# Side-chain swaps in a nanobody against a bacterial Rid family hydrolase

The starting design is a 122-residue nanobody (VHH), modelled against a bacterial Rid family detoxifying hydrolase, where it lies across a helical face and the neighbouring loops. All structures and outcomes here come from a structure prediction model rather than from measurement, and real binding may differ.

Target sequence: MKKAIEGKDIPQAVGPYSAAIRVKDMLFTSGQLPINPETNELVKGDIKLVAKQIFKNIENILMKEGFSLDDVVKVTVFSASMSYFNDFNEYYATLFKKPFPARSFFEVSKLPKDAQLEAEVIAIKS

Starting design: QVQLQESGGGLVQAGGSLRLSCAASGTGFIIPKAGWYRQAPGKEREFVATIMRSGTTDYADSVKGRFTISRDNAKNTVYLQMNSLKPEDTAVYYCAVRLEDKETITVLKVYWGQGTQVTVSS

Computed backbone of the complex, before any changes:
Amino acid sequence: MKKAIEGKDIPQAVGPYSAAIRVKDMLFTSGQLPINPETNELVKGDIKLVAKQIFKNIENILMKEGFSLDDVVKVTVFSASMSYFNDFNEYYATLFKKPFPARSFFEVSKLPKDAQLEAEVIAIKS
Amino acid sequence: QVQLQESGGGLVQAGGSLRLSCAASGTGFIIPKAGWYRQAPGKEREFVATIMRSGTTDYADSVKGRFTISRDNAKNTVYLQMNSLKPEDTAVYYCAVRLEDKETITVLKVYWGQGTQVTVSS
């Protein structure tokens, strides 16, 4: 049985999707935009601050089910430009310890709300 | 290093009240988000309540209307007021806090307390 994850500290889903789904010991997030869940405003500009908001949203989701960033096994990053890669990587490196999650990072033609980055994760609770 | 100290647990009759406290010691950080979690024997740790520095709160459905989370930012302390307690509220309660370095963009790091026992008898 799948369980949808909700909370006031998570950007609200505005369509036919859940912010995250848990099945047994696995948790799958939707693509998280750098939206501040309290103001519903998109963070733009400095890529490290953009990434910070995305991973705050991801961690808020994880914590609803007792997961942490240490449980993340896969990260997928959608970027509006490959020029964001180095700044993203610099911030990203502060979030995880070895062994690092598997990761994909690639450029897309456009993201919702003209966001600069979006990311999703898969987490497995040991 | 940040240390968390929970207090306020104990034994209480059903229908009673307890107030848990979680004090974070240390300097050089802010606490953007804090929360309470609980774990009964043989069960997973479960979410109880969170509070953001702005005052925005969220609660598990099982405690809505009975529990209130609050915070005192000057004391770096988070509280959980638990009213109308039921035997199913019996668990070890853990405080968890997210810290941010005041000077730089930093690691998202969550610190956990050691837990305080709450036992609700019928």

Numbering is sequential along each chain and follows no antibody scheme.

The binder's CDR3 runs along the target's helices, with Arg98 pairing with target Glu59 and Glu100 with target Lys52. In CDR1, Lys33 reaches target Asp9 and Asn60, while CDR2 meets the target loops carrying Asp9 and Glu38. The framework also takes part: Tyr37 rests on target Met63, Phe47 lies against target Lys64, and Glu44 pairs with target Arg22 and Lys125.

Each mutant is made from, and compared with, the working design, meaning the best design up to that point.

## T56K/R98H

The T56K/R98H mutant is predicted to bind about as well as the starting design. In CDR2, Thr56 hydrogen-bonds to target Glu38, whereas Lys56 reaches the backbone of target Pro37. In CDR3, His98 gives up the arginine's salt bridge to target Glu59 and hydrogen bond to Asn60, and leans on target Met63 instead. The new contacts may offset the lost ones. Neither swap is kept.

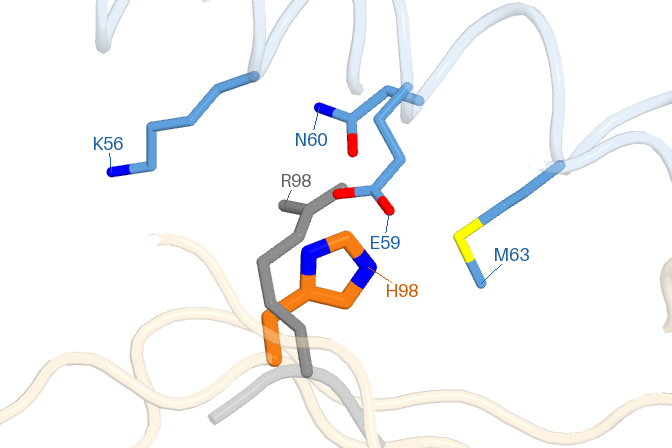
R98H beside target Lys56, Glu59, Asn60 and Met63, with the old side chain in gray, the new one in orange and the target's residues in blue. Dashes in these pictures mark polar contacts in a single prediction; the text follows the consensus of the predictions, so the two can differ.

## M52T

Introduce M52T and the model gives a large decline in binding. Met52 in CDR2 lies against target Asp9 and Glu38, spanning separate loops. Threonine is short and branched, so it probably cannot fill the same space, although the mutant cannot be placed reliably enough to check. Met52 stays.

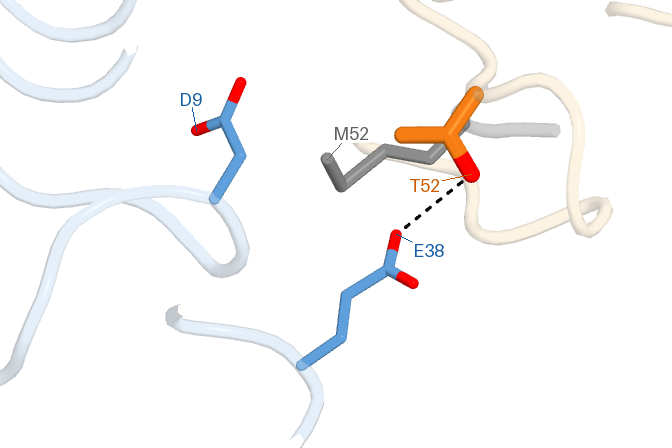
M52T with target Asp9 and Glu38.

## P32D/V107A

As a variant of the working design, P32D/V107A is predicted to be a far stronger binder. Pro32 in CDR1 has no lasting contact with the target, but Asp32 forms a salt bridge with target Lys56. In CDR3, Ala107 sits against target Thr94 just as the valine does, and binder Ser54 gains a backbone hydrogen bond to target Glu38. The new charge pair is a plausible source of the gain, but this mutant does not separate the swaps. Both enter the working design.

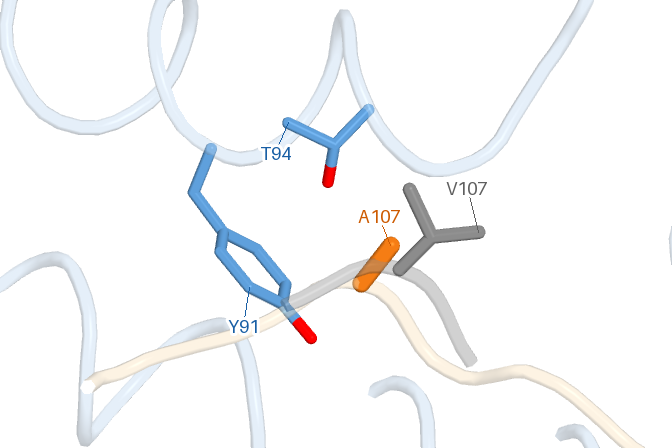
V107A next to target Tyr91 and Thr94.

## E100W/A107D

Following E100W/A107D, the complex is expected to be less stable. Binder Glu100 forms salt bridges with target Lys52 and Lys56, and binder Ala107 touches target Thr94. Neither Trp100 nor Asp107 holds a consistent contact. Tryptophan cannot supply the charge that suits these lysines, and aspartate is costly to pull out of water without a partner, so either swap could contribute. Both are dropped.

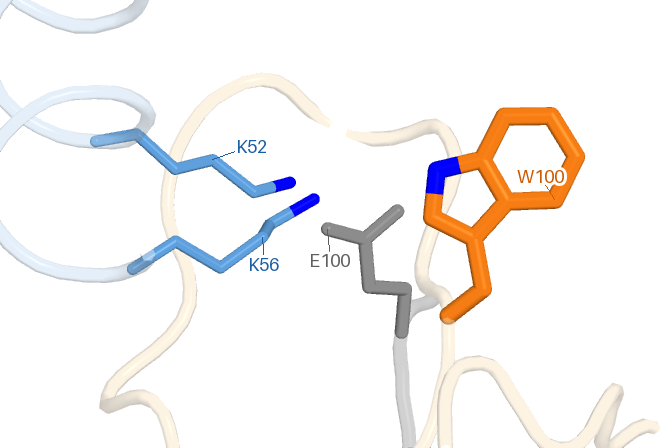
E100W with target Lys52 and Lys56.

## R53L/I105K

R53L/I105K makes the nanobody bind worse in the model. Leu53 removes a CDR2 positive charge from the vicinity of target Lys56, which looks helpful, but finds no contact of its own. In CDR3, Ile105 nestles against target Lys48, Leu49 and Tyr91, while Lys105 makes only a backbone hydrogen bond to target Lys52.

Binder Thr106 takes up contact with target Tyr91, but the binder loses the Ser54 backbone bond to target Glu38, along with packing against target Gly7 and Phe55. A lysine may be a poor replacement for a nonpolar side chain on this lysine-rich surface, though R53L could share the responsibility. The working design is unchanged.

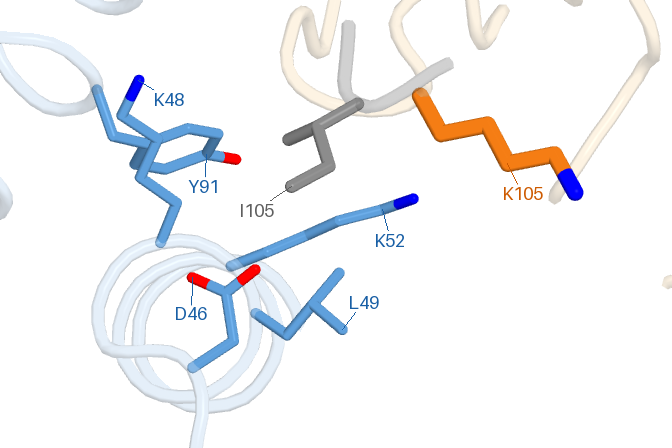
I105K among target Asp46, Lys48, Leu49, Lys52 and Tyr91.

## K33E/D58P

The K33E/D58P mutant is expected to bind far less tightly than the working design. Binder Lys33 forms a salt bridge with target Asp9 and a hydrogen bond with Asn60. Binder Asp58, though close to the like charge of target Asp9, pairs with target Lys64 and lies against Gly7 and Lys8.

The model finds no dependable arrangement for the mutant, so the explanation is an inference. Glu33 would face an acid, and Pro58 would remove a charge pair while constraining the backbone. Neither swap is carried forward.

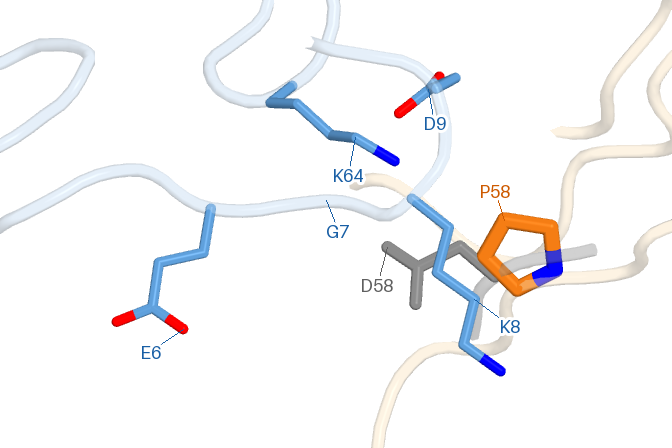
D58P with target Glu6, Gly7, Lys8, Asp9 and Lys64.

## L108E

Introduce L108E and predicted binding improves. Leu108 in CDR3 lies against target Lys52, Phe55, Lys56, Glu59 and Leu95. Glu108 gives up most of that packing, but stays against target Lys52 and forms salt bridges with both lysines.

Elsewhere, binder Glu100 loses its bridge to target Lys56 and binder Ile105 leaves target Tyr91, while CDR2 gains contacts with target Pro37 and Glu38. Although the site looks suited to a hydrophobic residue, matching the lysines' charge appears to be worth more. L108E joins the working design.

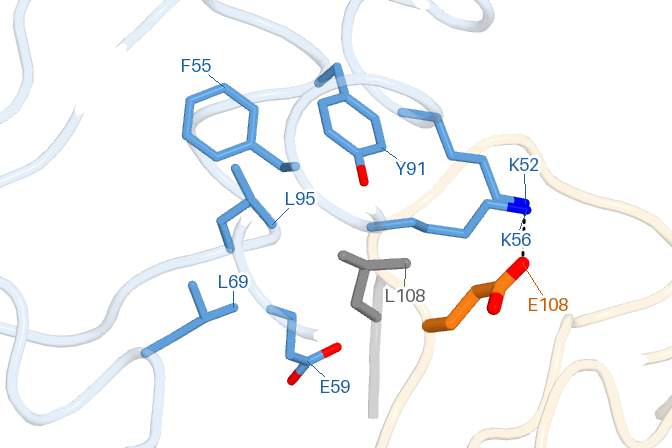
L108E among target Lys52, Phe55, Lys56, Glu59, Leu69, Tyr91 and Leu95.

## K33N/D58G

Set against the working design, K33N/D58G is a far weaker binder in the prediction. The swaps remove the charges that pair binder Lys33 with target Asp9 and binder Asp58 with target Lys64, and the mutant's placement is too uncertain to read new contacts. Since neither a charge reversal nor a proline is involved this time, simply losing one or both original side chains seems sufficient. Which matters more is unresolved, and both are retained.

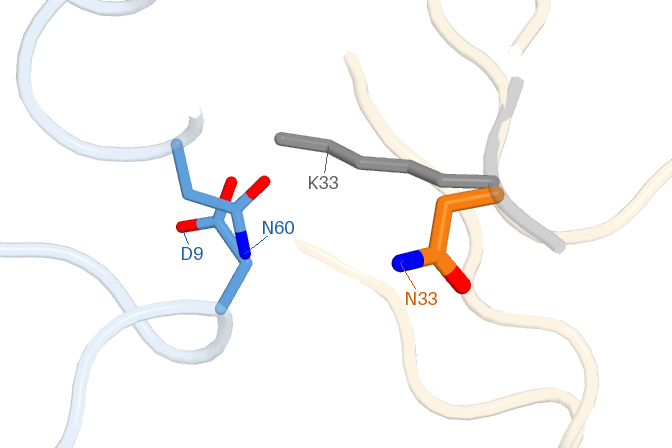
K33N, laid onto the earlier design's pose, with target Asp9 and Asn60.

## S54R/E100D

Following S54R/E100D, the modelled complex is more stable. In CDR2, Arg54 loses the serine's side-chain hydrogen bond to target Glu38, but keeps the backbone one and lies along target Glu38 and Thr39. Its neighbours Arg53 and Gly55 add backbone hydrogen bonds to the same glutamate. In CDR3, the shorter Asp100 preserves the salt bridge with target Lys52.

The closer fit around target Glu38 is a likely explanation, though a contribution from E100D cannot be excluded. Both swaps are carried forward.

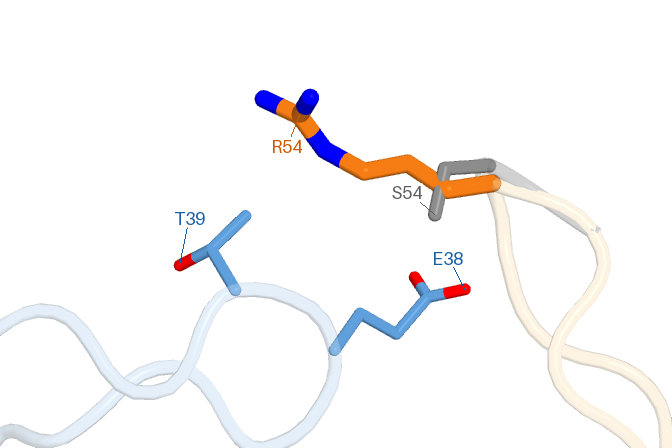
S54R beside target Glu38 and Thr39.

## V110I

V110I leaves the nanobody's computed binding about the same. Val110 in CDR3 touches target Met63. Ile110 keeps that contact and extends to target Glu59, and framework Trp112 also settles against the methionine. There seems to be room for the extra carbon, but the added contacts bring no clear benefit. Val110 stays.

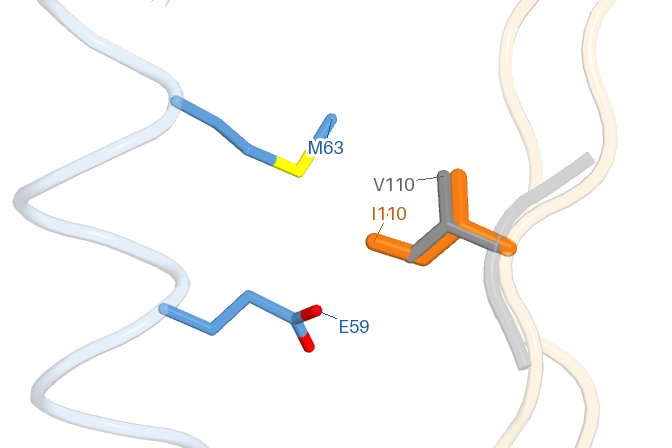
V110I with target Glu59 and Met63.

## I105V

The I105V mutant should, by the model, bind about as well as the working design. Isoleucine and valine at this CDR3 position both rest on target Lys48 and Leu49, which suggests that the smaller branched side chain supplies all the nonpolar surface needed. The working design keeps Ile105.

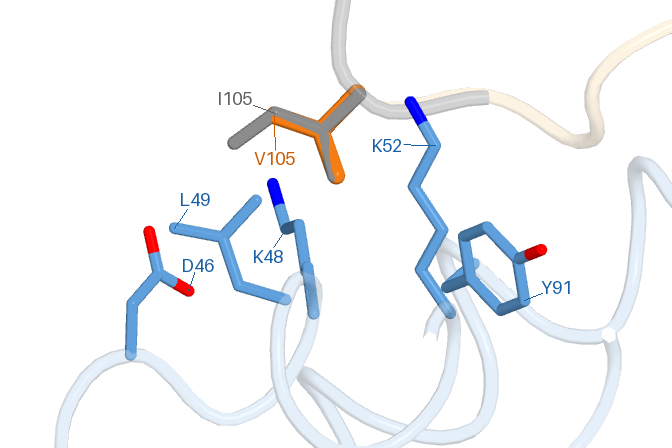
I105V among target Asp46, Lys48, Leu49, Lys52 and Tyr91.

## R54S/A107R

Introduce R54S/A107R and the result is a predicted decline in binding. Binder Arg107 keeps the alanine's contacts with target Thr94 and Leu95, and adds a salt bridge to target Glu59 and packing against Leu69. Binder Ser54 regains its side-chain hydrogen bond to target Glu38 but lacks the arginine's packing there and on Thr39.

Meanwhile, binder Arg53 and Gly55 lose their backbone bonds to target Glu38, and binder Asp100 loses its bridge to target Lys52. These losses apparently outweigh the gains at position 107. Neither swap is kept.

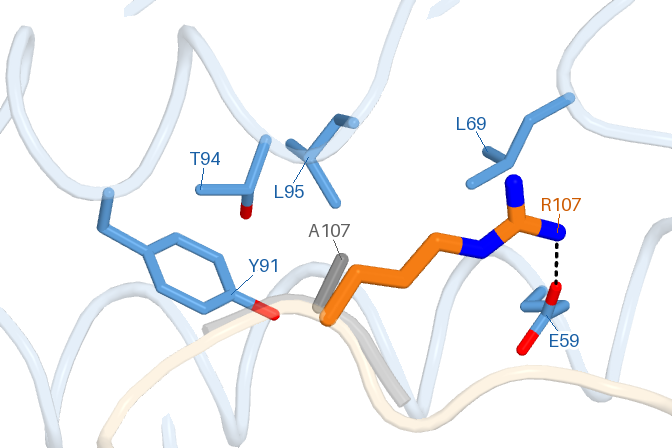
A107R with target Glu59, Leu69, Tyr91, Thr94 and Leu95.

## R98Y

As a variant of the working design, R98Y is expected to be a weaker binder. Arg98 in CDR3 lies against target Lys56, pairs with Glu59 and hydrogen-bonds to Asn60. Tyr98 replaces this with packing against target Glu59 and Met63. Binder Glu108 also loses its bridge to target Lys52, although hydrogen bonds appear elsewhere.

The lost polar contacts may matter, but His98 also gives up the arginine's bonds without a clear penalty, alongside T56K in the starting design. Tyrosine's bulk or the changed surroundings may make the difference. Arg98 stays.

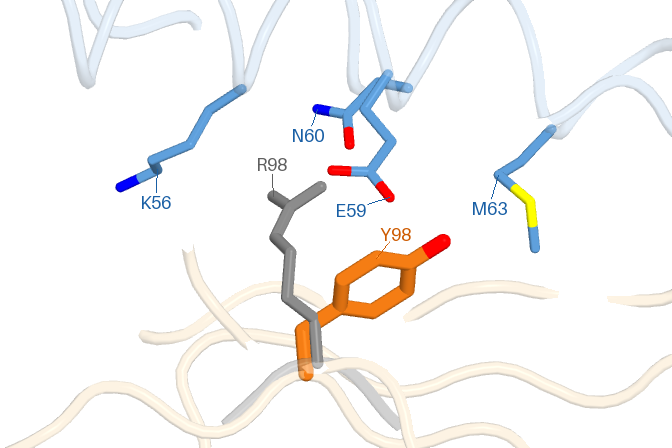
R98Y beside target Lys56, Glu59, Asn60 and Met63.

## D32N

Following D32N, the complex is predicted to be less stable. Binder Asp32 forms a salt bridge with target Lys56, whereas Asn32 only grazes it. The side chains are nearly the same size and shape, so the result points to the negative charge as the useful feature. Asp32 is retained.

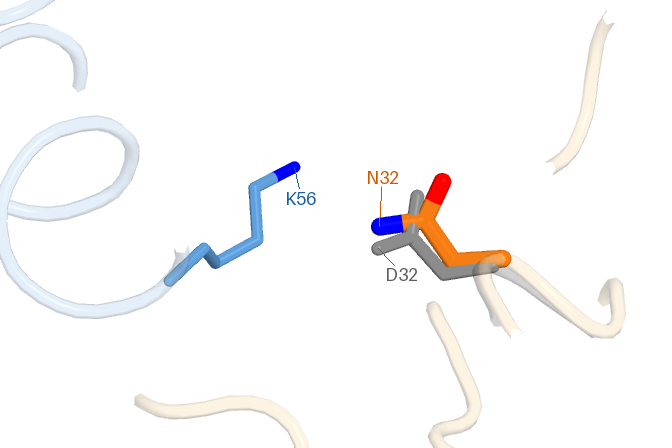
D32N with target Lys56.

## R54N/V110W

R54N/V110W makes the nanobody bind far worse in the model. Binder Asn54 keeps the backbone bond and packing at target Glu38 but no longer reaches Thr39, and binder Gly55 and Thr56 lose their hydrogen bonds to that glutamate. Binder Trp110 hydrogen-bonds to target Glu59 and lies against it and Met63.

Like charges also draw together, with binder Asp32 near target Glu38 and binder Arg98 near target Lys56. The bulky tryptophan may shift the nanobody, the asparagine may loosen CDR2, or both. Neither swap is adopted.

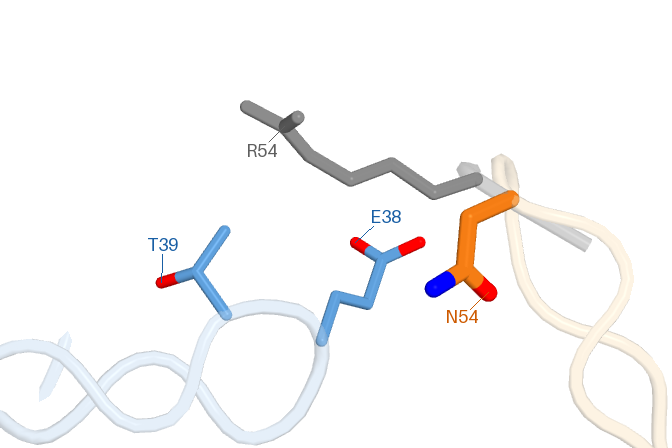
R54N beside target Glu38 and Thr39.

## The final design: P32D/S54R/E100D/V107A/L108E

The best design overall is the one reached with S54R/E100D, which also carries P32D/V107A and L108E. It is predicted to bind far better than the starting design, and its interface is modelled with confidence.

Final sequence: QVQLQESGGGLVQAGGSLRLSCAASGTGFIIDKAGWYRQAPGKEREFVATIMRRGTTDYADSVKGRFTISRDNAKNTVYLQMNSLKPEDTAVYYCAVRLDDKETITAEKVYWGQGTQVTVSS

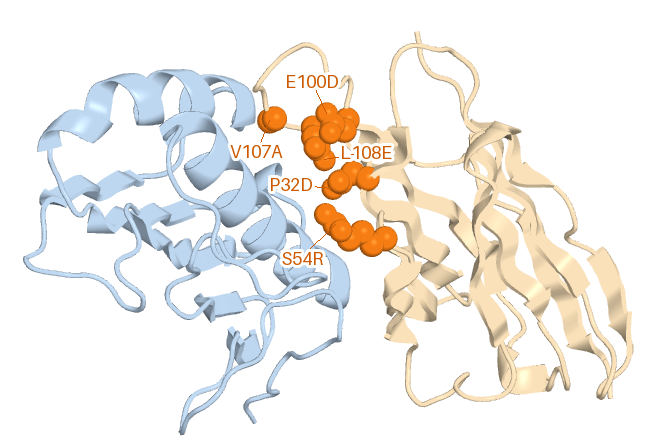
The whole final complex, with the target in pale blue, the binder in pale orange and the side chains that differ from the start as orange spheres.

## What this target wants from a binder

The predictions favor acidic side chains facing target Lys52 and Lys56. Binder Asp32 and Glu108 have the clearest support, each from a single swap, and either acid at position 100 can pair with target Lys52. Around target Glu38, they favor a CDR2 that offers backbone hydrogen bonds, with the long, flexible Met52 and probably Arg54 packed alongside.

The favored designs also keep binder Lys33 opposite target Asp9, binder Asp58 opposite target Lys64 and binder Arg98 opposite target Glu59. Modest nonpolar side chains suit the other CDR3 sites tested: isoleucine or valine at 105 and 110, and alanine at 107.

In the binder, the predictions argue against neutralizing Asp32, shortening Met52 to threonine, replacing Lys33 and Asp58 together, or placing tyrosine at 98. Charges at 105 or 107 and tryptophan at 100 or 110 also look unfavorable, though that evidence comes only from paired swaps. Added contacts are best avoided when they come at the expense of CDR2's hydrogen bonds to target Glu38.